An arginine stood out at this site on the target, a DUF4399 domain-containing protein. It lay in a loop, and a leucine and two phenylalanines of a 65-residue minibinder gathered against it.

Target sequence: MYKLIAVAALVVSATWGAADFAAAAGAPSPHGAYAYIGYPNDGQVVPANKPFRVWFGLRYMGVAPKGVKYPNTGHHHLLIDTDLPPLDQEIPSDRNHLHFGAGETETTIQLPPGKHTLQLLMGDDMHVPHSPPVYSKKITVIAR

Starting binder: GDEYETLPVVRAKSKAERDRLAREAIRDWNRRNGRSPDDEDDNYGILLDFDDDTDLYRAFVFIKK

Folding the sequences together gives this model.
């Protein structure tokens, strides 16, 4: 069961609690949860101008599609060639922030030649990062 | 360098139609830029997802100049 404990008690002490609880915009996440990219590996050469698989991993948290409100669940967003967005509002939906709200755990992408970065960020049922945020390390791939 | 042209987002009710429209967008871009429509240059990216707010499959096509 998620602990929603932080919200109500600390609103009364807004000036002191904000840092500890970060404006809790998203659903709570379980302690120690993290996402990871199972493929490709950091530093891997991938083919330019040809599709390749990206596999989404997740530990200590479940995958659920958008609209399902269930504790300790969310869905993957794939960040391409960008840094983590603001974590207290809805994740952007554009070419740098792909959206997998049906609970997908993989996709196929094609990249132009060069270095690219990939990173996963979990969103709750409203596409808002969890509190605390659940994401992967940023990896670099080389499209060649 | 980092000069990408991002084509209008492709949206479709099926993956097959999305993929077809994305391919046509690339062919149109090639034509406008003096290339054969079937040019398979390795200068573009195709990113695919599903927008569950509209229930449409999306393709983001971007091209490195």
């Amino acid at each position: 069961m998620y602990k929603l404990i932080a919200v109500a008690a600390l609103v009364v002490s807004a000036t002191w609690g904000a840092a500890d609880f970060a404006a809790a915009a998203g659903a709570p996440s379980p302690h120690g949860a993290y996402a990871y990219i199972g493929y490709p590996n950091d530093g891997q050469v991938v083919p330019a101008n040809k599709p390749f698989r990206v596999w989404f991993g997740l530990r200590y948290m479940g995958v659920a599609p958008k609209g399902v409100k269930y504790p300790n669940t969310g869905h993957h967003h794939l960040l391409i060639d960008t840094d983590l967005p603001p974590l207290d509002q809805e994740i952007p939906s554009d070419r740098n922030h792909l959206h997998f709200g049906a609970g997908e755990t993989e996709t196929t992408i094609q990249l132009p030649p060069g270095k690219h970065t990939l990173q996963l960020l979990m969103g709750d049922d409203m596409h808002v990062p969890h509190s605390p945020p659940v994401y992967s390390k940023k990896i670099t791939v080389i499209a060649r | 360098g980092d000069e990408y042209e991002t084509l209008p987002v492709v949206r479709a009710k099926s993956k097959a139609e999305r993929d077809r429209l994305a391919r046509e967008a690339i062919r149109d871009w090639n034509r406008r830029n003096g290339r054969s429509p079937d040019d398979e240059d390795d200068n573009y990216g195709i990113l695919l997802d599903f927008d569950d707010d509209t229930d449409l499959y999306r393709a983001f096509v971007f091209i490195k100049k």

All structures and binding effects described here were computed, and experiments might show something different.

The binder's third strand paired through the backbone of Ile46 with target Gln110, and set Leu47 against target Ile80, Leu98, Ile109 and that arginine, Arg95. Its fourth strand supplied Phe60 and Phe62, while the loop between the strands reached target Lys66, His99 and His127. Each trial edited the parent sequence, meaning the best binder up to that point.

In the first trial, tryptophan in place of Leu47 was predicted to destabilize the complex severely. Leucine had fitted among target Ile80, Arg95, Leu98 and Ile109, whereas the variant could not be placed reliably on the target. The indole was probably too bulky for this largely hydrophobic patch.

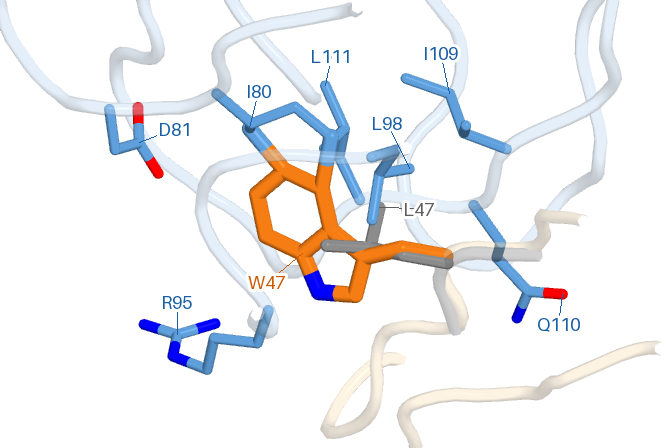
Tryptophan (orange) in place of binder Leu47 (gray), with target residues in blue, including Ile80, Arg95, Leu98 and Ile109. Here and below, any dashes link polar atoms that lie close in one sampled model; some don't hold up in repeat predictions, and the text doesn't count them.

With asparagine in place of both Tyr44 and Asp52, the binder was far less likely to bind, by the model. Tyr44, in the third strand, had only grazed the target, while Asp52 had hydrogen-bonded from its loop to target His99 and His127 and rested against Lys66 and Gly101. No dependable bound arrangement emerged. Losing a negative charge near lysine and histidines may have mattered, but the edits were not separated.

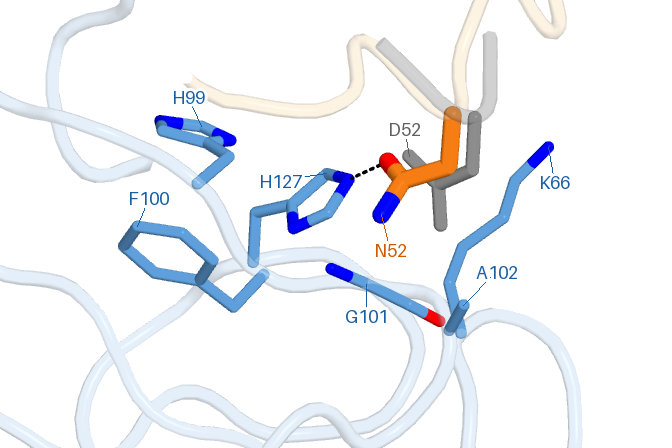
Asparagine in place of Asp52, near target Lys66, His99 and His127.

Serine in place of Asp52, together with glutamate in place of Phe62, was expected to hurt. The short serine kept only the contact with target Gly101. Glutamate formed a salt bridge with target Arg95 but gave up the ring's contact with Pro112, and binder Lys64 lost its hydrogen bond to the backbone of target Pro113. The new charge pair apparently could not offset these losses.

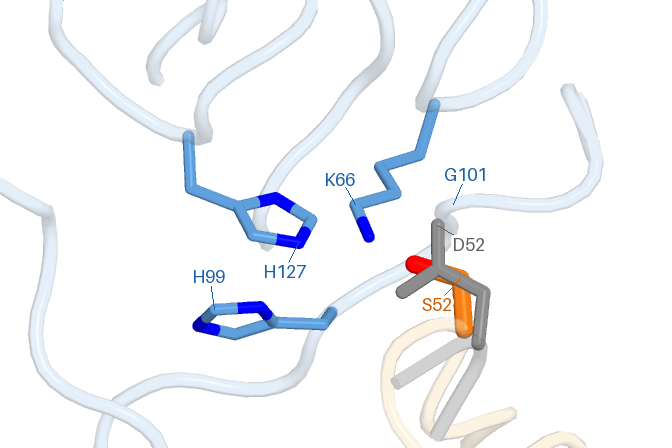
Serine in place of Asp52, with target Lys66, His99, Gly101 and His127.

Predicted binding was essentially unchanged by proline in place of Tyr44, so the parent sequence stood. Proline gained a backbone hydrogen bond to target Gln110, and contact with target Asn49 passed from binder Asp42 to Asn43. Binder Lys64 again lost its bond to target Pro113, so gain and loss may have cancelled.

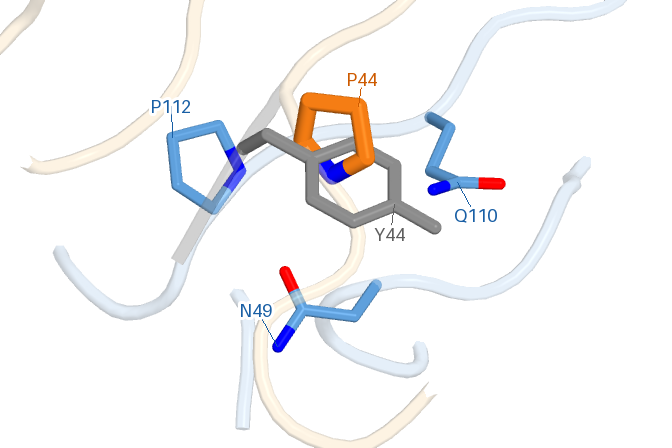
Proline in place of Tyr44, beside target Asn49, Gln110 and Pro112.

Methionine in place of Glu40 also left predicted binding about the same and was not kept. Neither residue made lasting contact with the target from this loop, which probably explained why exchanging a charge for a hydrophobic chain mattered so little.

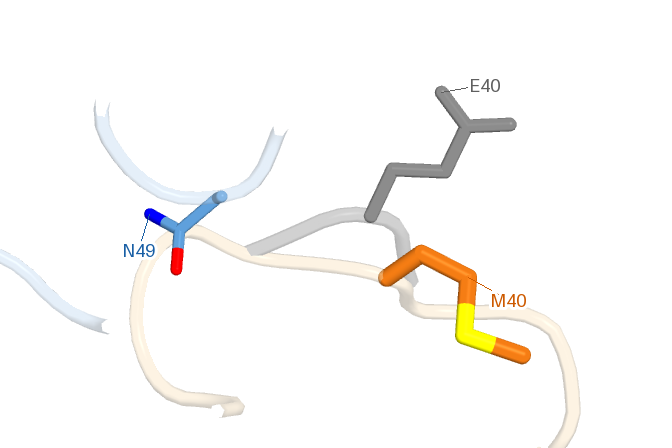
Methionine in place of Glu40, with target Asn49.

Leucine in place of Tyr44 was predicted to stabilize the complex, and it entered the parent sequence. Where tyrosine had merely brushed the surface, leucine made backbone hydrogen bonds to target Asn49 and Gln110, and binder Lys64 settled against target Pro112. Since the new bonds involved the backbone, leucine probably acted by letting the strand sit better. Proline, with its restrictive ring and no amide hydrogen, had made only the Gln110 bond.

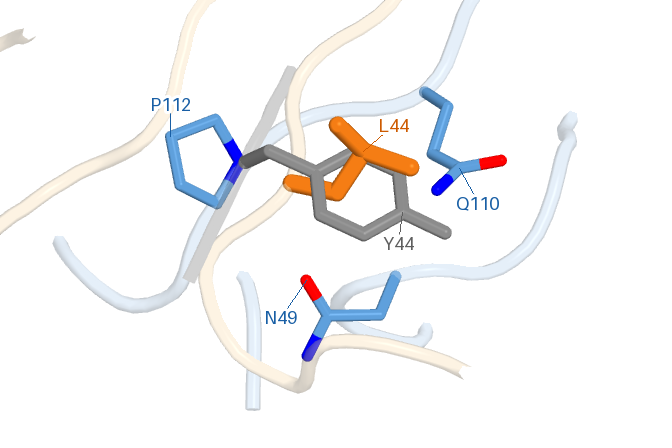
Leucine in place of Tyr44, beside target Asn49, Gln110 and Pro112.

The next trial put lysine in place of Phe60, and predicted binding was sharply reduced. The ring had lain across target Asp94, Arg95 and Leu98. Lysine still touched Asp94 and Leu98 and even hydrogen-bonded to the Asp94 backbone, but it left Arg95, perhaps repelled by the like charge. Hydrogen bonds from binder Asp53 to target His127 and from binder Lys64 to target Pro113 also disappeared.

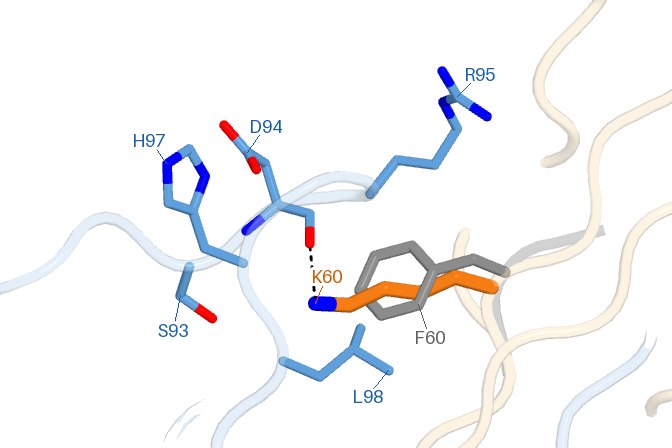
Lysine in place of Phe60, with target Asp94, Arg95 and Leu98.

Tyrosine in place of Asp42, combined with aspartate in place of Phe60, was expected to reduce affinity greatly. Asp42 had made a backbone hydrogen bond from its loop to target Asn49, and Phe60 had covered target Asp94, Arg95 and Leu98. The model found no convincing way to seat the variant. Removing the ring and putting a carboxylate near Asp94 was a plausible cause, though the tyrosine may have contributed.

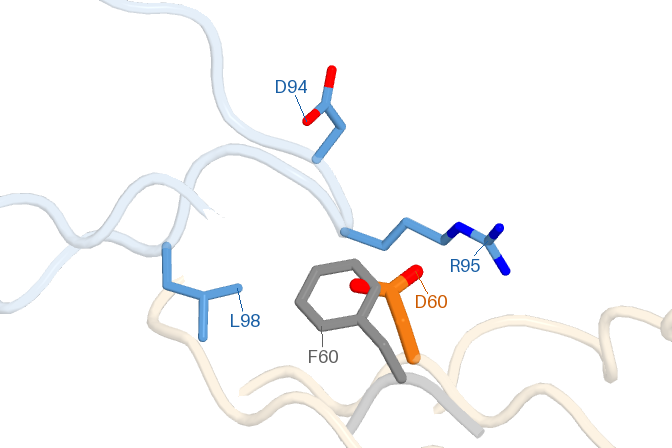
Aspartate in place of Phe60, with target Asp94, Arg95 and Leu98.

By the model, tyrosine in place of Lys64 made the binder much less likely to bind. This fourth-strand position stayed against target Pro112 but exchanged its hydrogen bond to the Pro113 backbone for one to target Arg95. A flexible amine may suit a backbone carbonyl better than a rigid phenol does. Still, the same bond had been lost harmlessly with proline at position 44, so the contacts did not fully explain the drop.

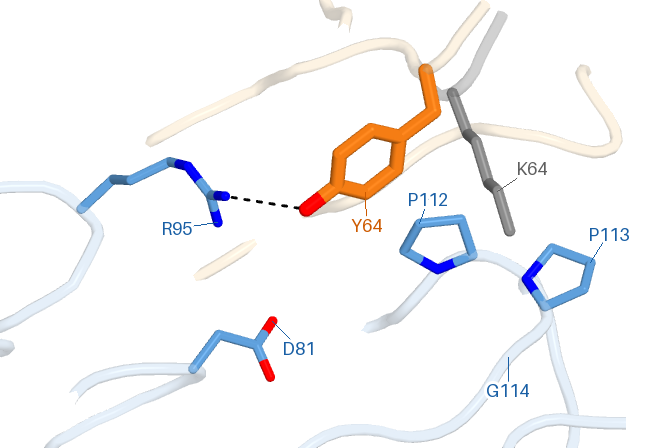
Tyrosine in place of Lys64, near target Arg95, Pro112 and Pro113.

Aspartate in place of Thr6 and glutamate in place of Asp41 together improved predicted binding, and both were carried forward. Threonine, in the first strand, had no stable partner on the target, whereas aspartate lay against target Arg95 and formed a salt bridge. Loop position 41 skimmed target Asn49 before and after. The salt bridge was the likelier source of the gain, although it was never tested alone. It came as binder Leu48 lost a backbone hydrogen bond to target Thr107 and binder Phe50 left target Ala102.

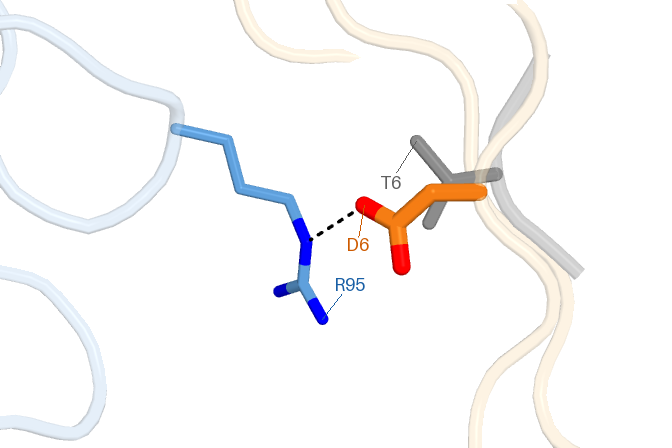
Aspartate in place of Thr6, with target Arg95.

With glutamate in place of Asp52 and threonine in place of Arg58, predicted binding was about unchanged, and neither edit was retained. The longer acid stayed against target Lys66 and hydrogen-bonded to target His99 instead of His127. Threonine lost the arginine's bond from the fourth strand to target Ser93, while binder Tyr4 gained contact with target Pro112 and binder Asp49 a bond to His99. The Ser93 bond thus seemed dispensable in this combination.

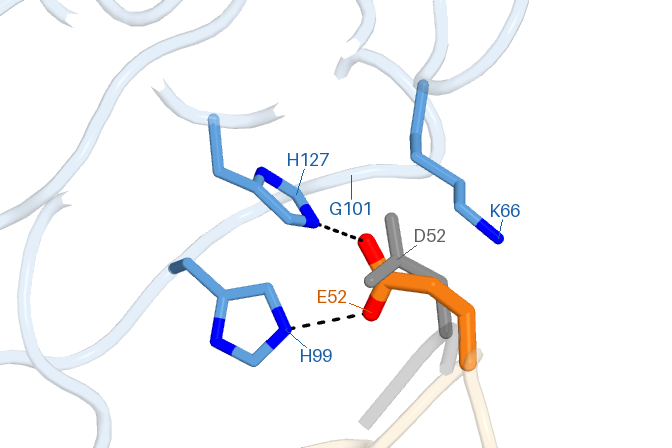
Glutamate in place of Asp52, near target Lys66, His99 and His127.

Leucine in place of Tyr4, along with methionine in place of Phe62, was predicted to destabilize the complex. Position 4, in the first strand, touched the target only lightly with either residue. Methionine kept contact with target Arg95 but lost Pro112, as glutamate had earlier. A broad ring may be needed to span both, though neither trial isolated position 62.

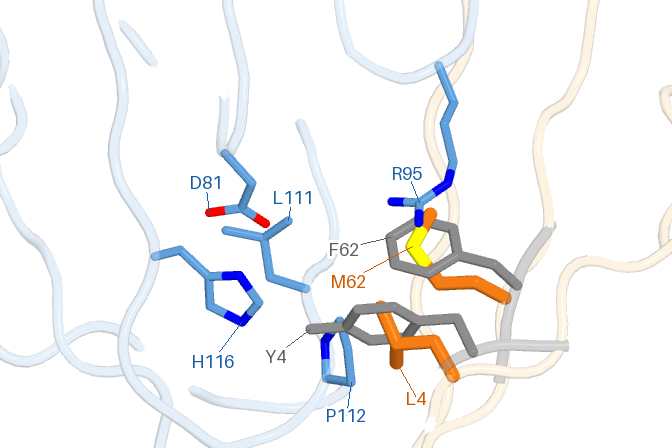
Methionine in place of Phe62 and leucine in place of Tyr4, with target Arg95, Pro112 and His116.

Valine in place of Leu47 was expected neither to help nor to hurt, and leucine stayed. Valine reached the same target residues, Ile80, Arg95, Leu98 and Ile109. The patch apparently accepted a somewhat smaller aliphatic group much more readily than a large aromatic one.

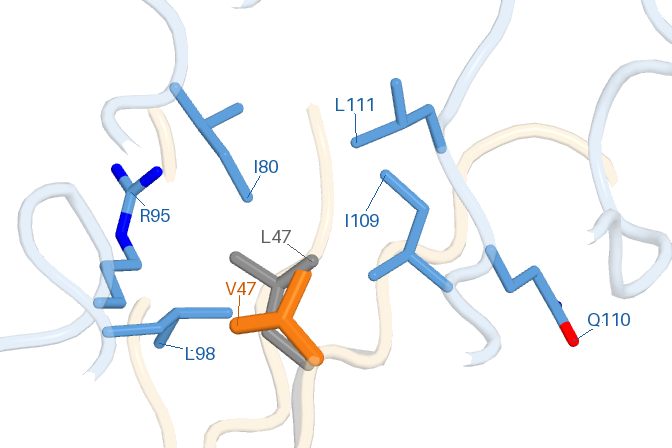
Valine in place of Leu47, among target Ile80, Arg95, Leu98 and Ile109.

Aspartate in place of Asn43 reduced predicted binding. The asparagine had made a backbone hydrogen bond to target Asn49, but aspartate lay against target Pro113 instead, and binder Lys64 lost its hold on target Pro112 and Pro113. As the two side chains are nearly the same size, the added charge probably rearranged this loop and its surroundings.

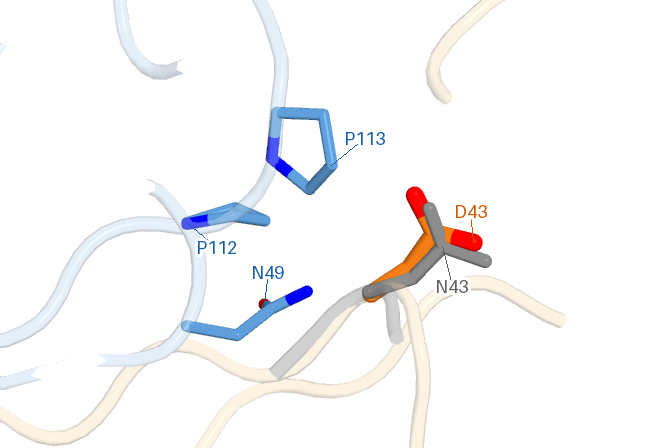
Aspartate in place of Asn43, near target Asn49, Pro112 and Pro113.

Aspartate in place of Leu47 was expected to hurt badly. It kept contact with target Ile80 and Leu98 but lost Arg95 and Ile109, and binder Asp6 no longer nestled against Arg95. Stripping water from a carboxylate is costly, and these mostly nonpolar neighbours presumably offered little in return.

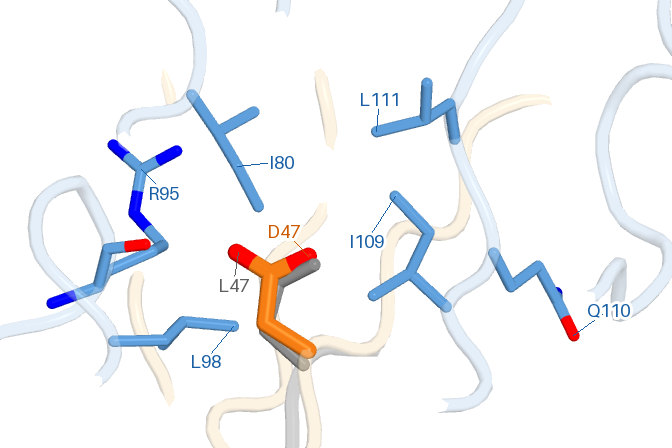
Aspartate in place of Leu47, among target Ile80, Arg95, Leu98 and Ile109.

Isoleucine in place of Gly45 was predicted to destabilize the complex strongly. Glycine, in the third strand, had scarcely met target Gln110, Leu111 and Pro112. Isoleucine pressed on Pro112, and binder Leu48 and Phe50 gained contacts farther along. However, binder Asp42 and Asn43 lost their backbone bonds to target Asn49, and Asp6 its packing against target Arg95. The added bulk seemed to lever one end of the strand out of position.

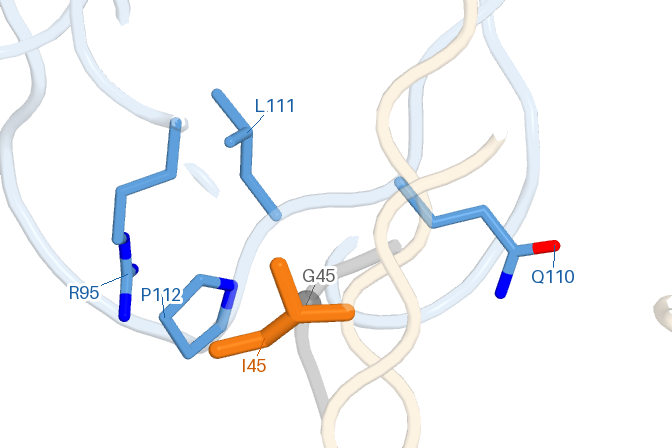
Isoleucine in place of Gly45, with target Gln110, Leu111 and Pro112.

Leucine in place of Glu41 was expected to enhance affinity and joined the parent sequence. Both residues made only glancing contact with target Asn49, and the one gain was elsewhere, where binder Tyr4 came to rest on target Pro112. The contacts did not clearly explain the result, although removing a charge from a very acidic loop may have eased repulsion within the binder.

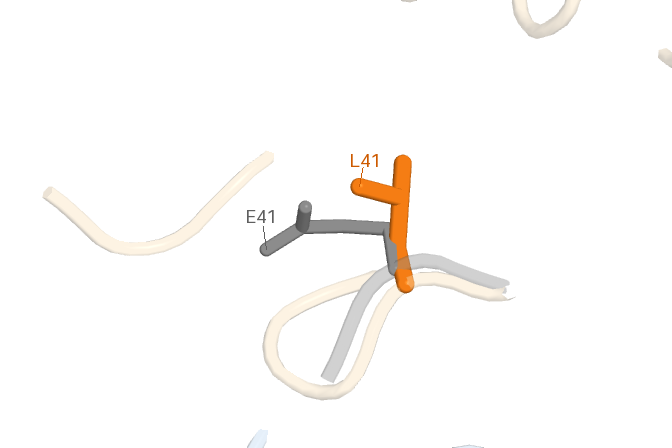
Leucine in place of Glu41, with no target residue near enough to be drawn.

Proline in place of Leu44, paired with glycine in place of Ile46, left predicted binding far lower. Proline lost the backbone bonds to target Asn49 and Gln110. Glycine preserved the strand pairing with Gln110 but had no side chain to lay against it, and binder Asp42 and Lys64 lost their contacts too. Both residues tend to weaken strands, and either edit could have contributed.

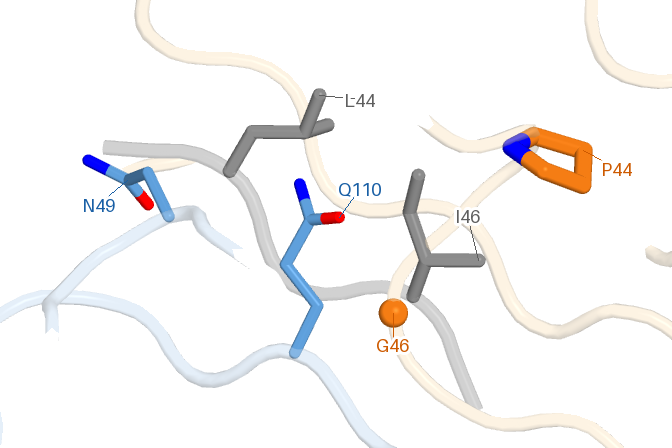
Glycine in place of Ile46 and proline in place of Leu44, with target Asn49 and Gln110.

A binder with tryptophan in place of Ile46 and serine in place of Asp49 was less likely to bind, by the model. Tryptophan maintained both pairing and packing with target Gln110. Serine, farther along the third strand, lost the aspartate's contact with target Leu98 and its bond to the His99 backbone. Binder Leu44 also lost its bond to Gln110, and Leu47 its contact with Leu98. The direct losses pointed to serine, but the bulky tryptophan might have shifted the strand.

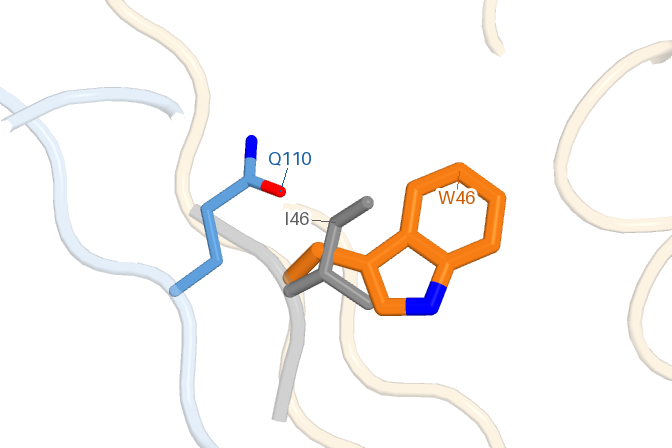
Tryptophan in place of Ile46, beside target Gln110.

The best design overall came from the seventeenth trial and carried aspartate in place of Thr6, leucine in place of Asp41 and leucine in place of Tyr44. Its interface was modelled with confidence, and its predicted binding was greatly improved over the start.

Final binder: GDEYEDLPVVRAKSKAERDRLAREAIRDWNRRNGRSPDDELDNLGILLDFDDDTDLYRAFVFIKK

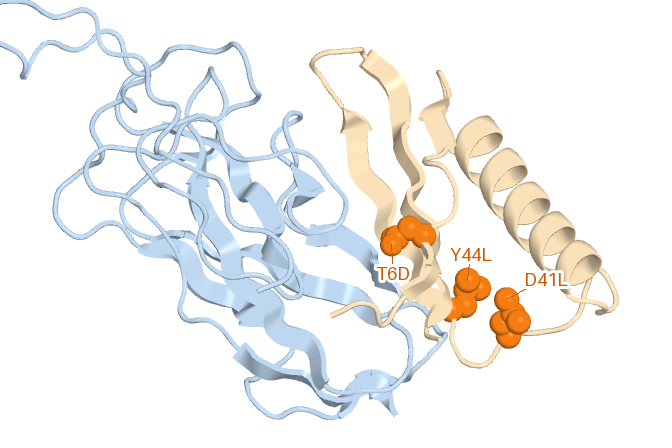
The whole final complex, with the target pale blue, the binder pale orange and the side chains that differ from the start as orange spheres.

Taken together, the predictions favored a binder whose backbone at positions 42 to 46 lay closely along target Asn49 and Gln110, with asparagine at 43, leucine at 44, glycine at 45 and isoleucine at 46. At the centre they favored a modest aliphatic side chain at binder position 47, either leucine or valine, and phenylalanines at 60 and 62 against target Arg95, Leu98 and Pro112.

Around that core, the preferred binder had lysine at 64 for the target's Pro113 backbone and leucine at 41, for less evident reasons. Paired edits also suggested an acid at 6 for target Arg95, aspartate at 49 for the target's His99 backbone, and an acid at 52 near target Lys66 and the histidines. The predictions argued against great bulk or an acid at binder position 47, a charge at 60, a bulky residue at 45, aspartate at 43 and tyrosine at 64, even when such an edit brought a new contact of its own.